# A minibinder against a Burkholderia DUF6878 family protein

The binder covers a surface of three parts on a DUF6878 family protein from Burkholderia thailandensis: a stretch of strands with exposed aromatic side chains, a highly charged helix, and neighbouring loops rich in glycine and acidic residues.

Target sequence, possibly one domain of the protein: MTPGPVAAARSPKSDPILEHNRSVLLEALRQAGACRALISYSGYGDSGNENEVHVFDGEGQDIPAHADVTVAEPSATFVDGRWDRRQVEASMPLRDALSDFADRAVDLHHAGYENNEGGEGEVILDCAANSVRIEHRDFYVESYSTETEL

Starting 67-residue minibinder: GREEFRERLEEYKQRLDGMDEEEQMKFIARLMNNRLGSSSIVRKLARWLEKREFREVREFLREVFFQ

Co-folded model of the target and the binder:
């Protein structure tokens, strides 16, 4: 008998906008003189907080990174009673694009994290490693039951 | 900061409560397409609305933001 529960990791989720923007953002960060970007997110009670965006150079200094970047974004227009949905390119400040990227990535992998006690985490873009990862934390309430007979 | 962000988010929620479904979808699309303010507000607003809606608005939000 093969194992009852599935022990294998699930296939990675994918998103064309995330895949495109990942490459664009890593390159934009390198061109701004950065080696790493860190986007902190948090939320609870079916709500969220403003992300904190930090861009670091190779010496660990937080740098301004004022450049604009062109990224892929969803677009939806209501025409003649129908929604016309497209992917478009949009130019925006790099920090805004990083925040957008983090929100989309977190929604894809940790949808609903804001429910109840919520959660928090960081999205980390590492230019040298050419990698992007999410470090996520879910919060919960644990109860401890006792019984006393009278 | 975070206080201003959450106040803006609550303001948008109140406006959406006064709208019908078509108006809600158009409002979200306008915020998204014009990138007014932080896009983080738009995504968080969409998540809040998606959880409380059950018809056309929910499907719209899922296709645009949440797949």
């Amino acid at each position: 008998m093969t194992p009852g529960p599935v022990a294998a990791a699930r296939s990675p989720k994918s998103d064309p906008i995330l895949e495109h923007n990942r490459s664009v953002l890593l390159e934009a960060l390198r061109q701004a003189g950065a080696c790493r970007a860190l986007i902190s997110y948090s939320g609870y009670g079916d709500s969220g907080n403003e992300n904190e965006v930090h861009v670091f150079d190779g010496e660990g200094q937080d740098i301004p990174a004022h450049a604009d970047v062109t990224v892929a974004e969803p677009s939806a227009t209501f025409v003649d009673g129908r929604w016309d949905r497209r992917q478009v390119e949009a130019s925006m400040p790099l920090r805004d694009a990083l925040s957008d990227f983090a929100d989309r990535a977190v929604d894809l992998h940790h949808a609903g994290y804001e429910n109840n006690e919520g959660g928090e985490g960081e999205v980390i873009l590492d230019c040298a490693a050419n990698s992007v990862r999410i470090e996520h934390r879910d919060f919960y309430v644990e109860s401890y039951s006792t019984e006393t007979e009278l | 900061g975070r206080e201003e962000f959450r106040e803006r988010l609550e303001e948008y929620k109140q406006r959406l409560d006064g709208m019908d479904e078509e108006e809600q979808m158009k409002f979200i699309a306008r915020l998204m397409n014009n990138r007014l303010g932080s896009s983080s507000i738009v995504r968080k607003l969409a998540r809040w609305l998606e959880k409380r809606e059950f018809r056309e608005v929910r499907e719209f939000l899922r296709e645009v933001f949440f797949q």

At the start, binder helices 2 and 4 lie against the target's strands, around Pro74 and Trp83. Helix 3 runs past the target's helical Asp100, Asp103 and Asp107 toward its loops, and helix 1 meets the target loop around Asn49.

All structures and effects on binding here are computed by a model, not measured. Each design adds substitutions to the incumbent, the best binder so far, and is compared with it.

## Helices 2 and 4 and the strand face

M32K+V64L ranks lower than the starting design. Binder Met32 rests against target Pro74, Ser75 and Ala76, and binder Val64 also meets Pro74. The model cannot place the altered binder reliably, so there are no new contacts to explain the drop.

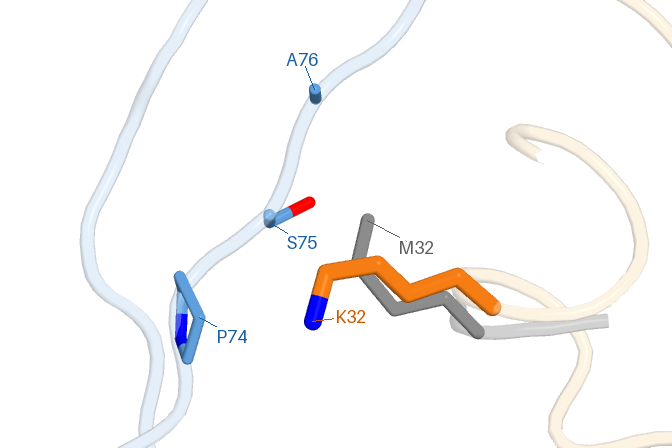
M32K beside target Pro74, Ser75 and Ala76, with the old side chain gray, the new one orange and target residues blue. The close-ups each come from a single predicted structure, whose polar contacts are dashed; the text goes by what most predictions agree on, which may be fewer bonds.

With R35E+F60W+E63V, the modelled interface deteriorates. In the incumbent, Arg35 touches target Met92, Phe60 lies against target Ala76 and Trp83, and Glu63 forms a salt bridge with target Arg85. Valine cannot keep that bridge, but the placement is again too uncertain to assign a cause.

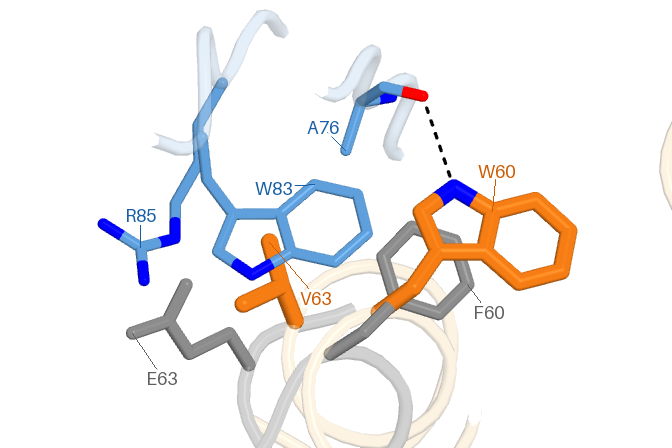
F60W and E63V with target Ala76, Trp83 and Arg85.

## Helix 3 and its surroundings

M32K+K44F+V64L is far more likely to bind, by the model, and becomes the incumbent. Binder Lys44 touched only target Gly48, whereas Phe44 spreads across Ser47, Gly48 and Glu114. Binder Lys32 pairs with target Glu73 and hydrogen-bonds to the Pro74 backbone, while binder Leu64 meets Pro74 and Ser75.

Since M32K+V64L alone ranks lower, K44F makes the difference in this background. Glycine leaves the loop backbone exposed, and a flat ring probably covers it better than a flexible, charged lysine.

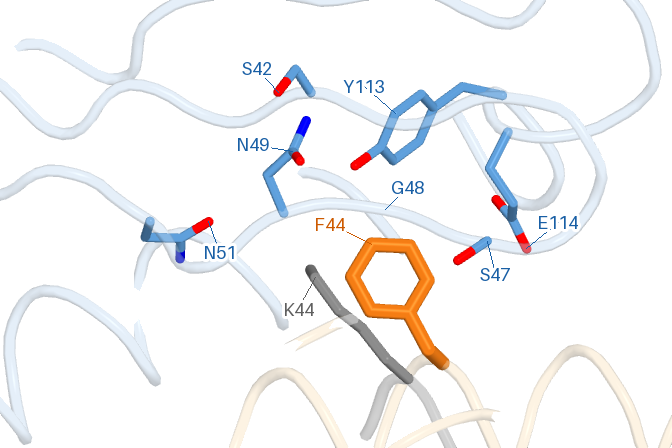
K44F among target Ser47, Gly48, Tyr113 and Glu114.

E22Y+K51N is predicted to diminish binding. Binder Lys51 forms salt bridges with target Asp46 and Glu114 and a hydrogen bond with Asn115; the shorter, neutral asparagine only grazes Asn115. Binder Tyr22 finds no lasting partner, where the glutamate brushed target Phe78. Losing a positive charge beside acidic loops is the likelier cost, though binder Met25 and Lys26 also leave target Trp83.

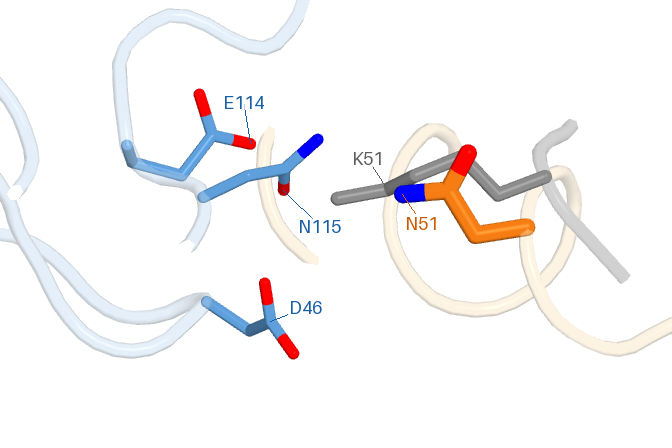
K51N with target Asp46, Glu114 and Asn115.

G37A+S40T+R55E ranks higher and is carried forward. Binder Thr40 keeps the serine's hydrogen bond to target Asp103 and adds one through its own backbone, and binder Ser39 now bonds to Asp103 too. Binder positions 37 and 55 have no persistent partner before or after. Better anchoring of the start of helix 3 may outweigh the salt bridges lost from binder Lys32 to target Glu73 and from Lys51 to Glu114, but no substitution is isolated.

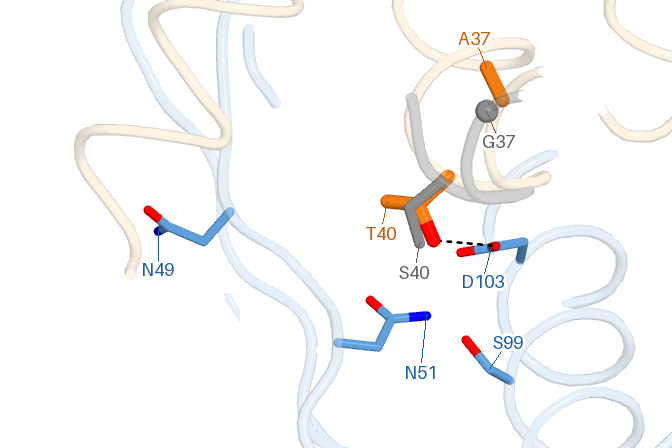
S40T and G37A with target Asn49, Asn51, Ser99 and Asp103.

The modelled interface improves with N34E+F54G, making this design the incumbent. Neither binder position holds a contact with the target, before or after. Elsewhere, binder Phe66 moves from target Asp107 to Pro74, Ser75 and Ala76, plausibly a better setting for a ring than a carboxylate. The contacts do not show how the substitutions bring this about.

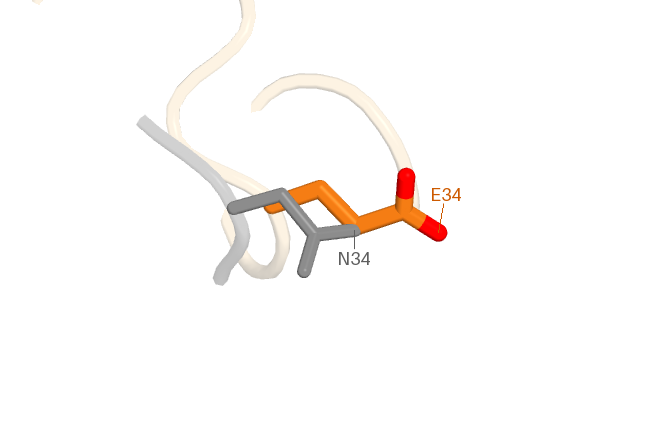
N34E, with no target residue near enough to be drawn.

## Helices 1 and 3 along the acidic loops

F5S+T40R+W48R is much less likely to bind, by the model. It removes the Phe5 ring from target Gly48, Asn49 and Glu50, the Trp48 ring from target Asp46, and the Thr40 hydroxyl from target Asp103. No dependable arrangement of the complex emerges, so the loss cannot be divided among them.

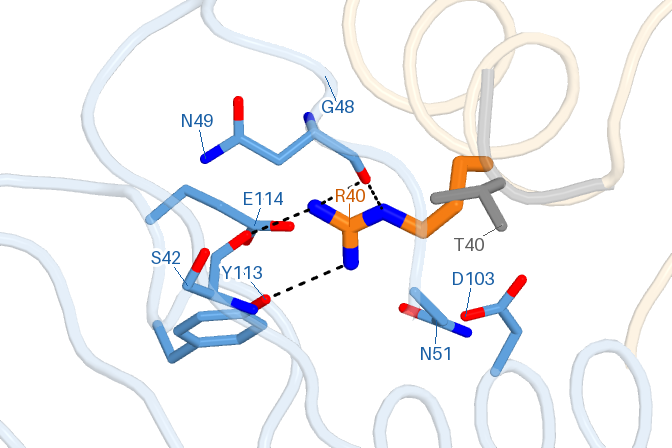
T40R with target Asn49, Asn51, Asp103 and Tyr113.

L9I+S39R+F44D ranks far lower. Binder Asp44 hydrogen-bonds to target Ser47 and the Gly48 backbone but gives up the ring's contacts with Tyr113 and Glu114. Binder Arg39 trades the serine's bond to target Asp103 for a salt bridge with Asp100, binder Ile9 loses the leucine's contact with target Ser47, and the binder sits differently. The new polar contacts seem a poor exchange for a ring that spans both loops.

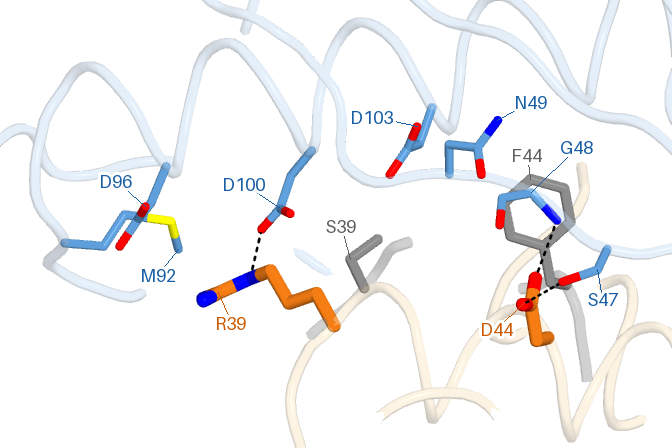
F44D and S39R with target Ser47, Gly48, Asp100 and Asp103.

For S39T+F44R+R47A, the model predicts sharply diminished binding. Binder Thr39 bonds to target Asp100 and Asp103. Binder Arg44 reaches the target's Ser47 backbone and Glu114 but leaves Gly48 and Tyr113. At binder position 47, alanine only skims target Glu114, where arginine formed salt bridges with both Asp107 and Glu114. Either the lost ring or the lost bridges could account for the fall.

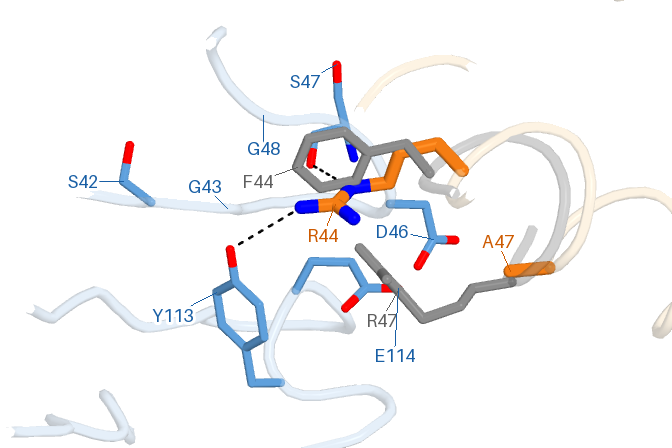
F44R and R47A with target Ser47, Gly48, Tyr113 and Glu114.

The modelled interface deteriorates greatly with R47F+K51E+F60H. Binder Phe47 contacts target Gly45, Asp46, Glu114 and Asn115 but cannot form the arginine's salt bridges. Binder Glu51 turns an attraction to target Asp46 into a probable repulsion, binder His60 loses the phenylalanine's hold on target Trp83, and the binder is repositioned. This acidic patch appears to need opposite charge as well as coverage.

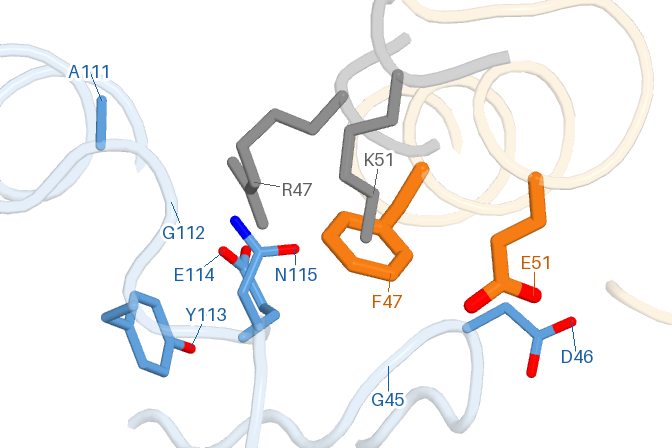
R47F and K51E with target Asp46, Glu114 and Asn115.

F5E+R6H+E63L ranks lower. Binder Glu5 stays by target Asn49 and Glu50, bonding to the latter's backbone, but loses the ring's contact with Gly48. Binder His6 bonds to target Ser47, replacing the arginine's contacts with Tyr44 and the Gly48 backbone. Binder Leu63 touches target Arg85 without the glutamate's salt bridge. Small losses at both ends of the interface may add up.

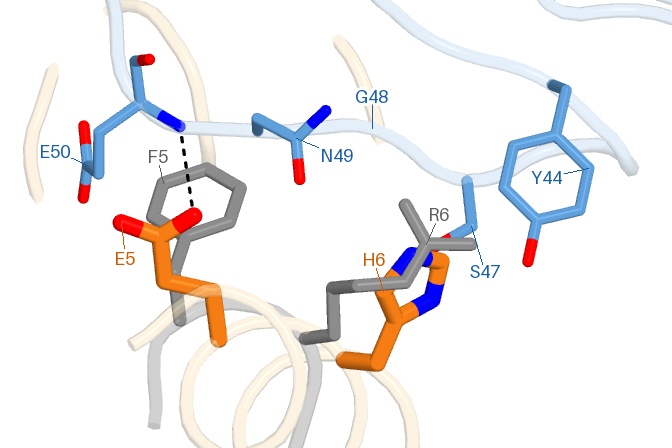
F5E and R6H along target Tyr44, Ser47, Gly48, Asn49 and Glu50.

By the model, S39G+F44R+W48R is far less likely to bind. New salt bridges join binder Arg44 to target Glu114 and binder Arg48 to target Asp46, but the rings that lay on these loops are gone. Binder Gly39 has no hydroxyl for target Asp103, and binder Thr40 loses its backbone bond there. Extra positive charge apparently cannot make up for the lost packing and hydrogen bonds.

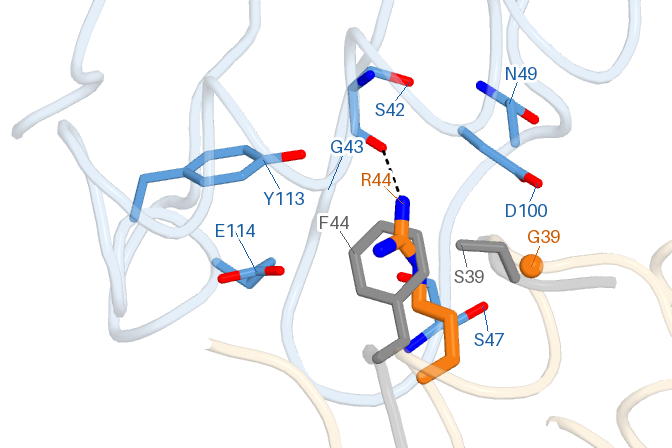
F44R and S39G with target Ser47, Asp100, Tyr113 and Glu114.

R6K+F60Y+Q67H ranks about level, and the incumbent stays. Binder Lys6 touches target Gly48 without the arginine's backbone bond or Tyr44 contact. Binder Tyr60 keeps a ring against target Trp83, and binder His67 settles against target Arg104 and Leu108, which the glutamine only brushed. These positions seem to tolerate such changes, although gains and losses could be cancelling.

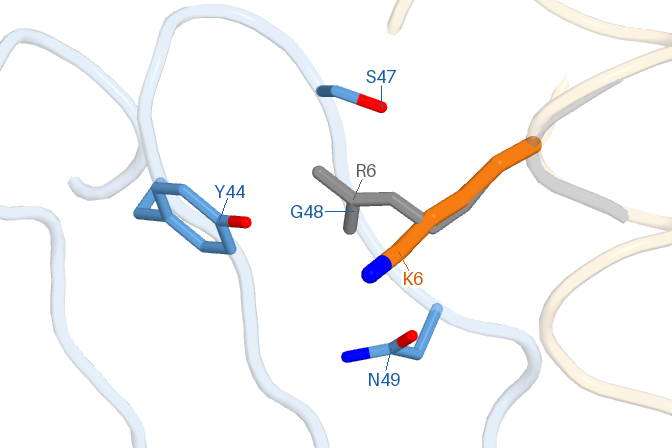
R6K beside target Tyr44, Ser47, Gly48 and Asn49.

## The target's charged helix and its neighbours

K13G+R43Q+L64I is predicted to diminish binding. Binder Gln43 stays against target Asp103 and Asp107, bonding to the Asp103 backbone. It avoids the arginine's closeness to the positive target Arg104 but forfeits the Asp107 salt bridge, perhaps a net cost. Binder Gly13 loses the lysine's bond to the target's Asp46 backbone, binder Ile64 firms up a marginal contact with target Ala76, and the binder's placement changes.

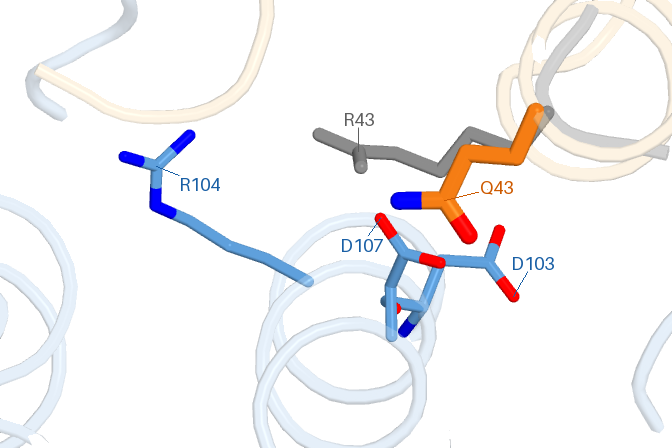
R43Q with target Asp103, Arg104 and Asp107.

N33H+R47E+L64M ranks much lower. Binder Glu47 puts a negative charge beside target Glu114, replacing the arginine's salt bridges with probable repulsion. Binder His33 drops the asparagine's bond to the target's Ala76 backbone, and the binder moves on the surface. Binder Met64 lies more fully against target Pro74, Ser75 and Ala76, without rescuing the design.

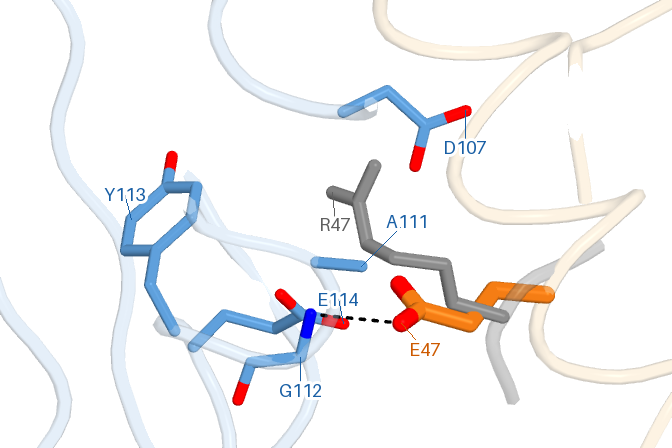
R47E with target Asp107, Ala111 and Glu114.

With N33L+R43D+F44R, the modelled interface deteriorates. Binder Asp43 loses the arginine's salt bridge and faces the like-charged target Asp103 and Asp107. Binder Arg44 turns toward target Asn49, Asn51 and Asp103, leaving Tyr113 and Glu114. Binder Leu33 exchanges the bond to the target's Ala76 backbone for contact with Thr77. Arginine at binder position 44 finds different partners in each design, suggesting that it lacks the ring's defined fit.

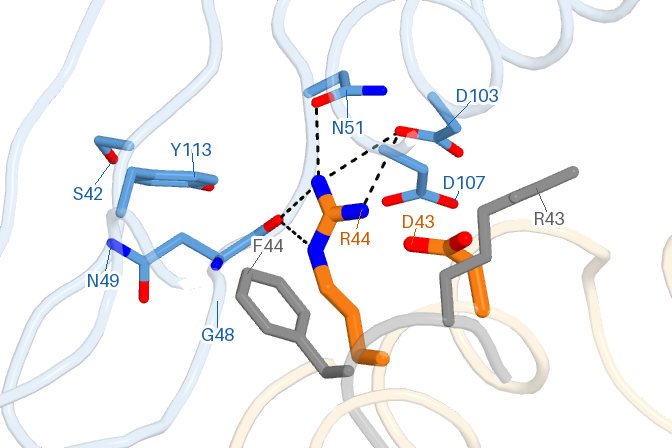
F44R and R43D with target Asn49, Asn51, Asp103 and Asp107.

R47F+F60M+E63D is predicted to diminish binding greatly. Binder Phe47 touches target Glu114, but the arginine's salt bridges are gone. Binder Met60 scarcely reaches target Trp83, where the phenylalanine lay, and the shorter binder Asp63 holds target Arg85 through its backbone instead of by a salt bridge. Every design that replaces binder Arg47 falls far, which implicates that residue, although it is never changed alone.

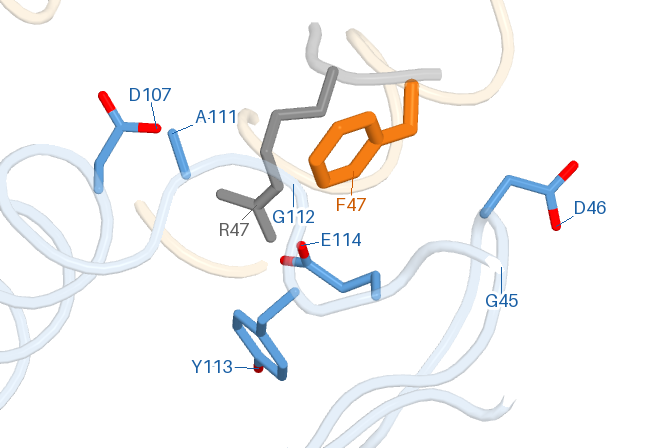
R47F with target Asp46, Asp107, Ala111 and Glu114.

## What the target wants from a binder

The best design carries M32K+N34E+G37A+S40T+K44F+F54G+R55E+V64L. It ranks far higher than the start, and the model is confident of its interface.

Final sequence: GREEFRERLEEYKQRLDGMDEEEQMKFIARLKNERLASSTIVRFLARWLEKREGEEVREFLRELFFQ

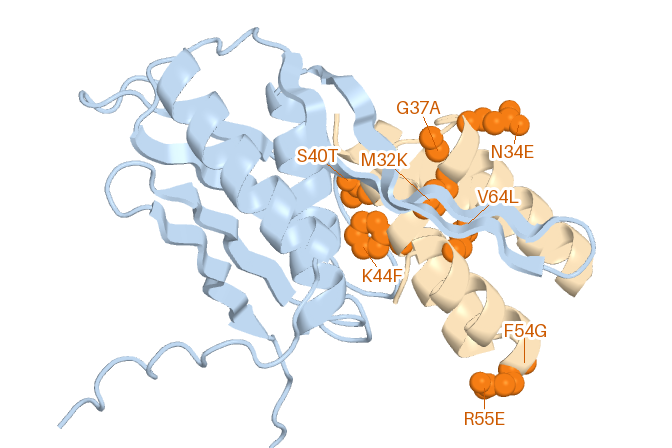
The final complex, with the target pale blue, the binder pale orange and side chains that differ from the start as orange spheres.

The predictions favor an interface centred on binder helix 3. The clearest evidence is for phenylalanine at position 44, covering target Ser47, Gly48, Tyr113 and Glu114. Other preferences are inferred from grouped substitutions. Binder Arg47 bridges target Asp107 and Glu114, Arg43 pairs with Asp107, and Lys51 pairs with Asp46, which binder Trp48 also covers. Small hydroxyl side chains at binder positions 39 and 40 suit target Asp103.

On the strand face, the model favors an aromatic ring at binder position 60 against target Trp83, glutamate at 63 for target Arg85, and asparagine at 33 for the target's Ala76 backbone. Binder Phe66 adds cover around target Pro74. In helix 1, binder Phe5, Leu9 and Lys13 line the target loop from Asp46 to Glu50, while position 6 appears to accept lysine or arginine.

The predictions argue against charged replacements for the rings at binder positions 5, 44 and 48, even when they make new hydrogen bonds or salt bridges. They also disfavor neutral or acidic side chains at 43, 47 and 51, where the target presents its own negative charges.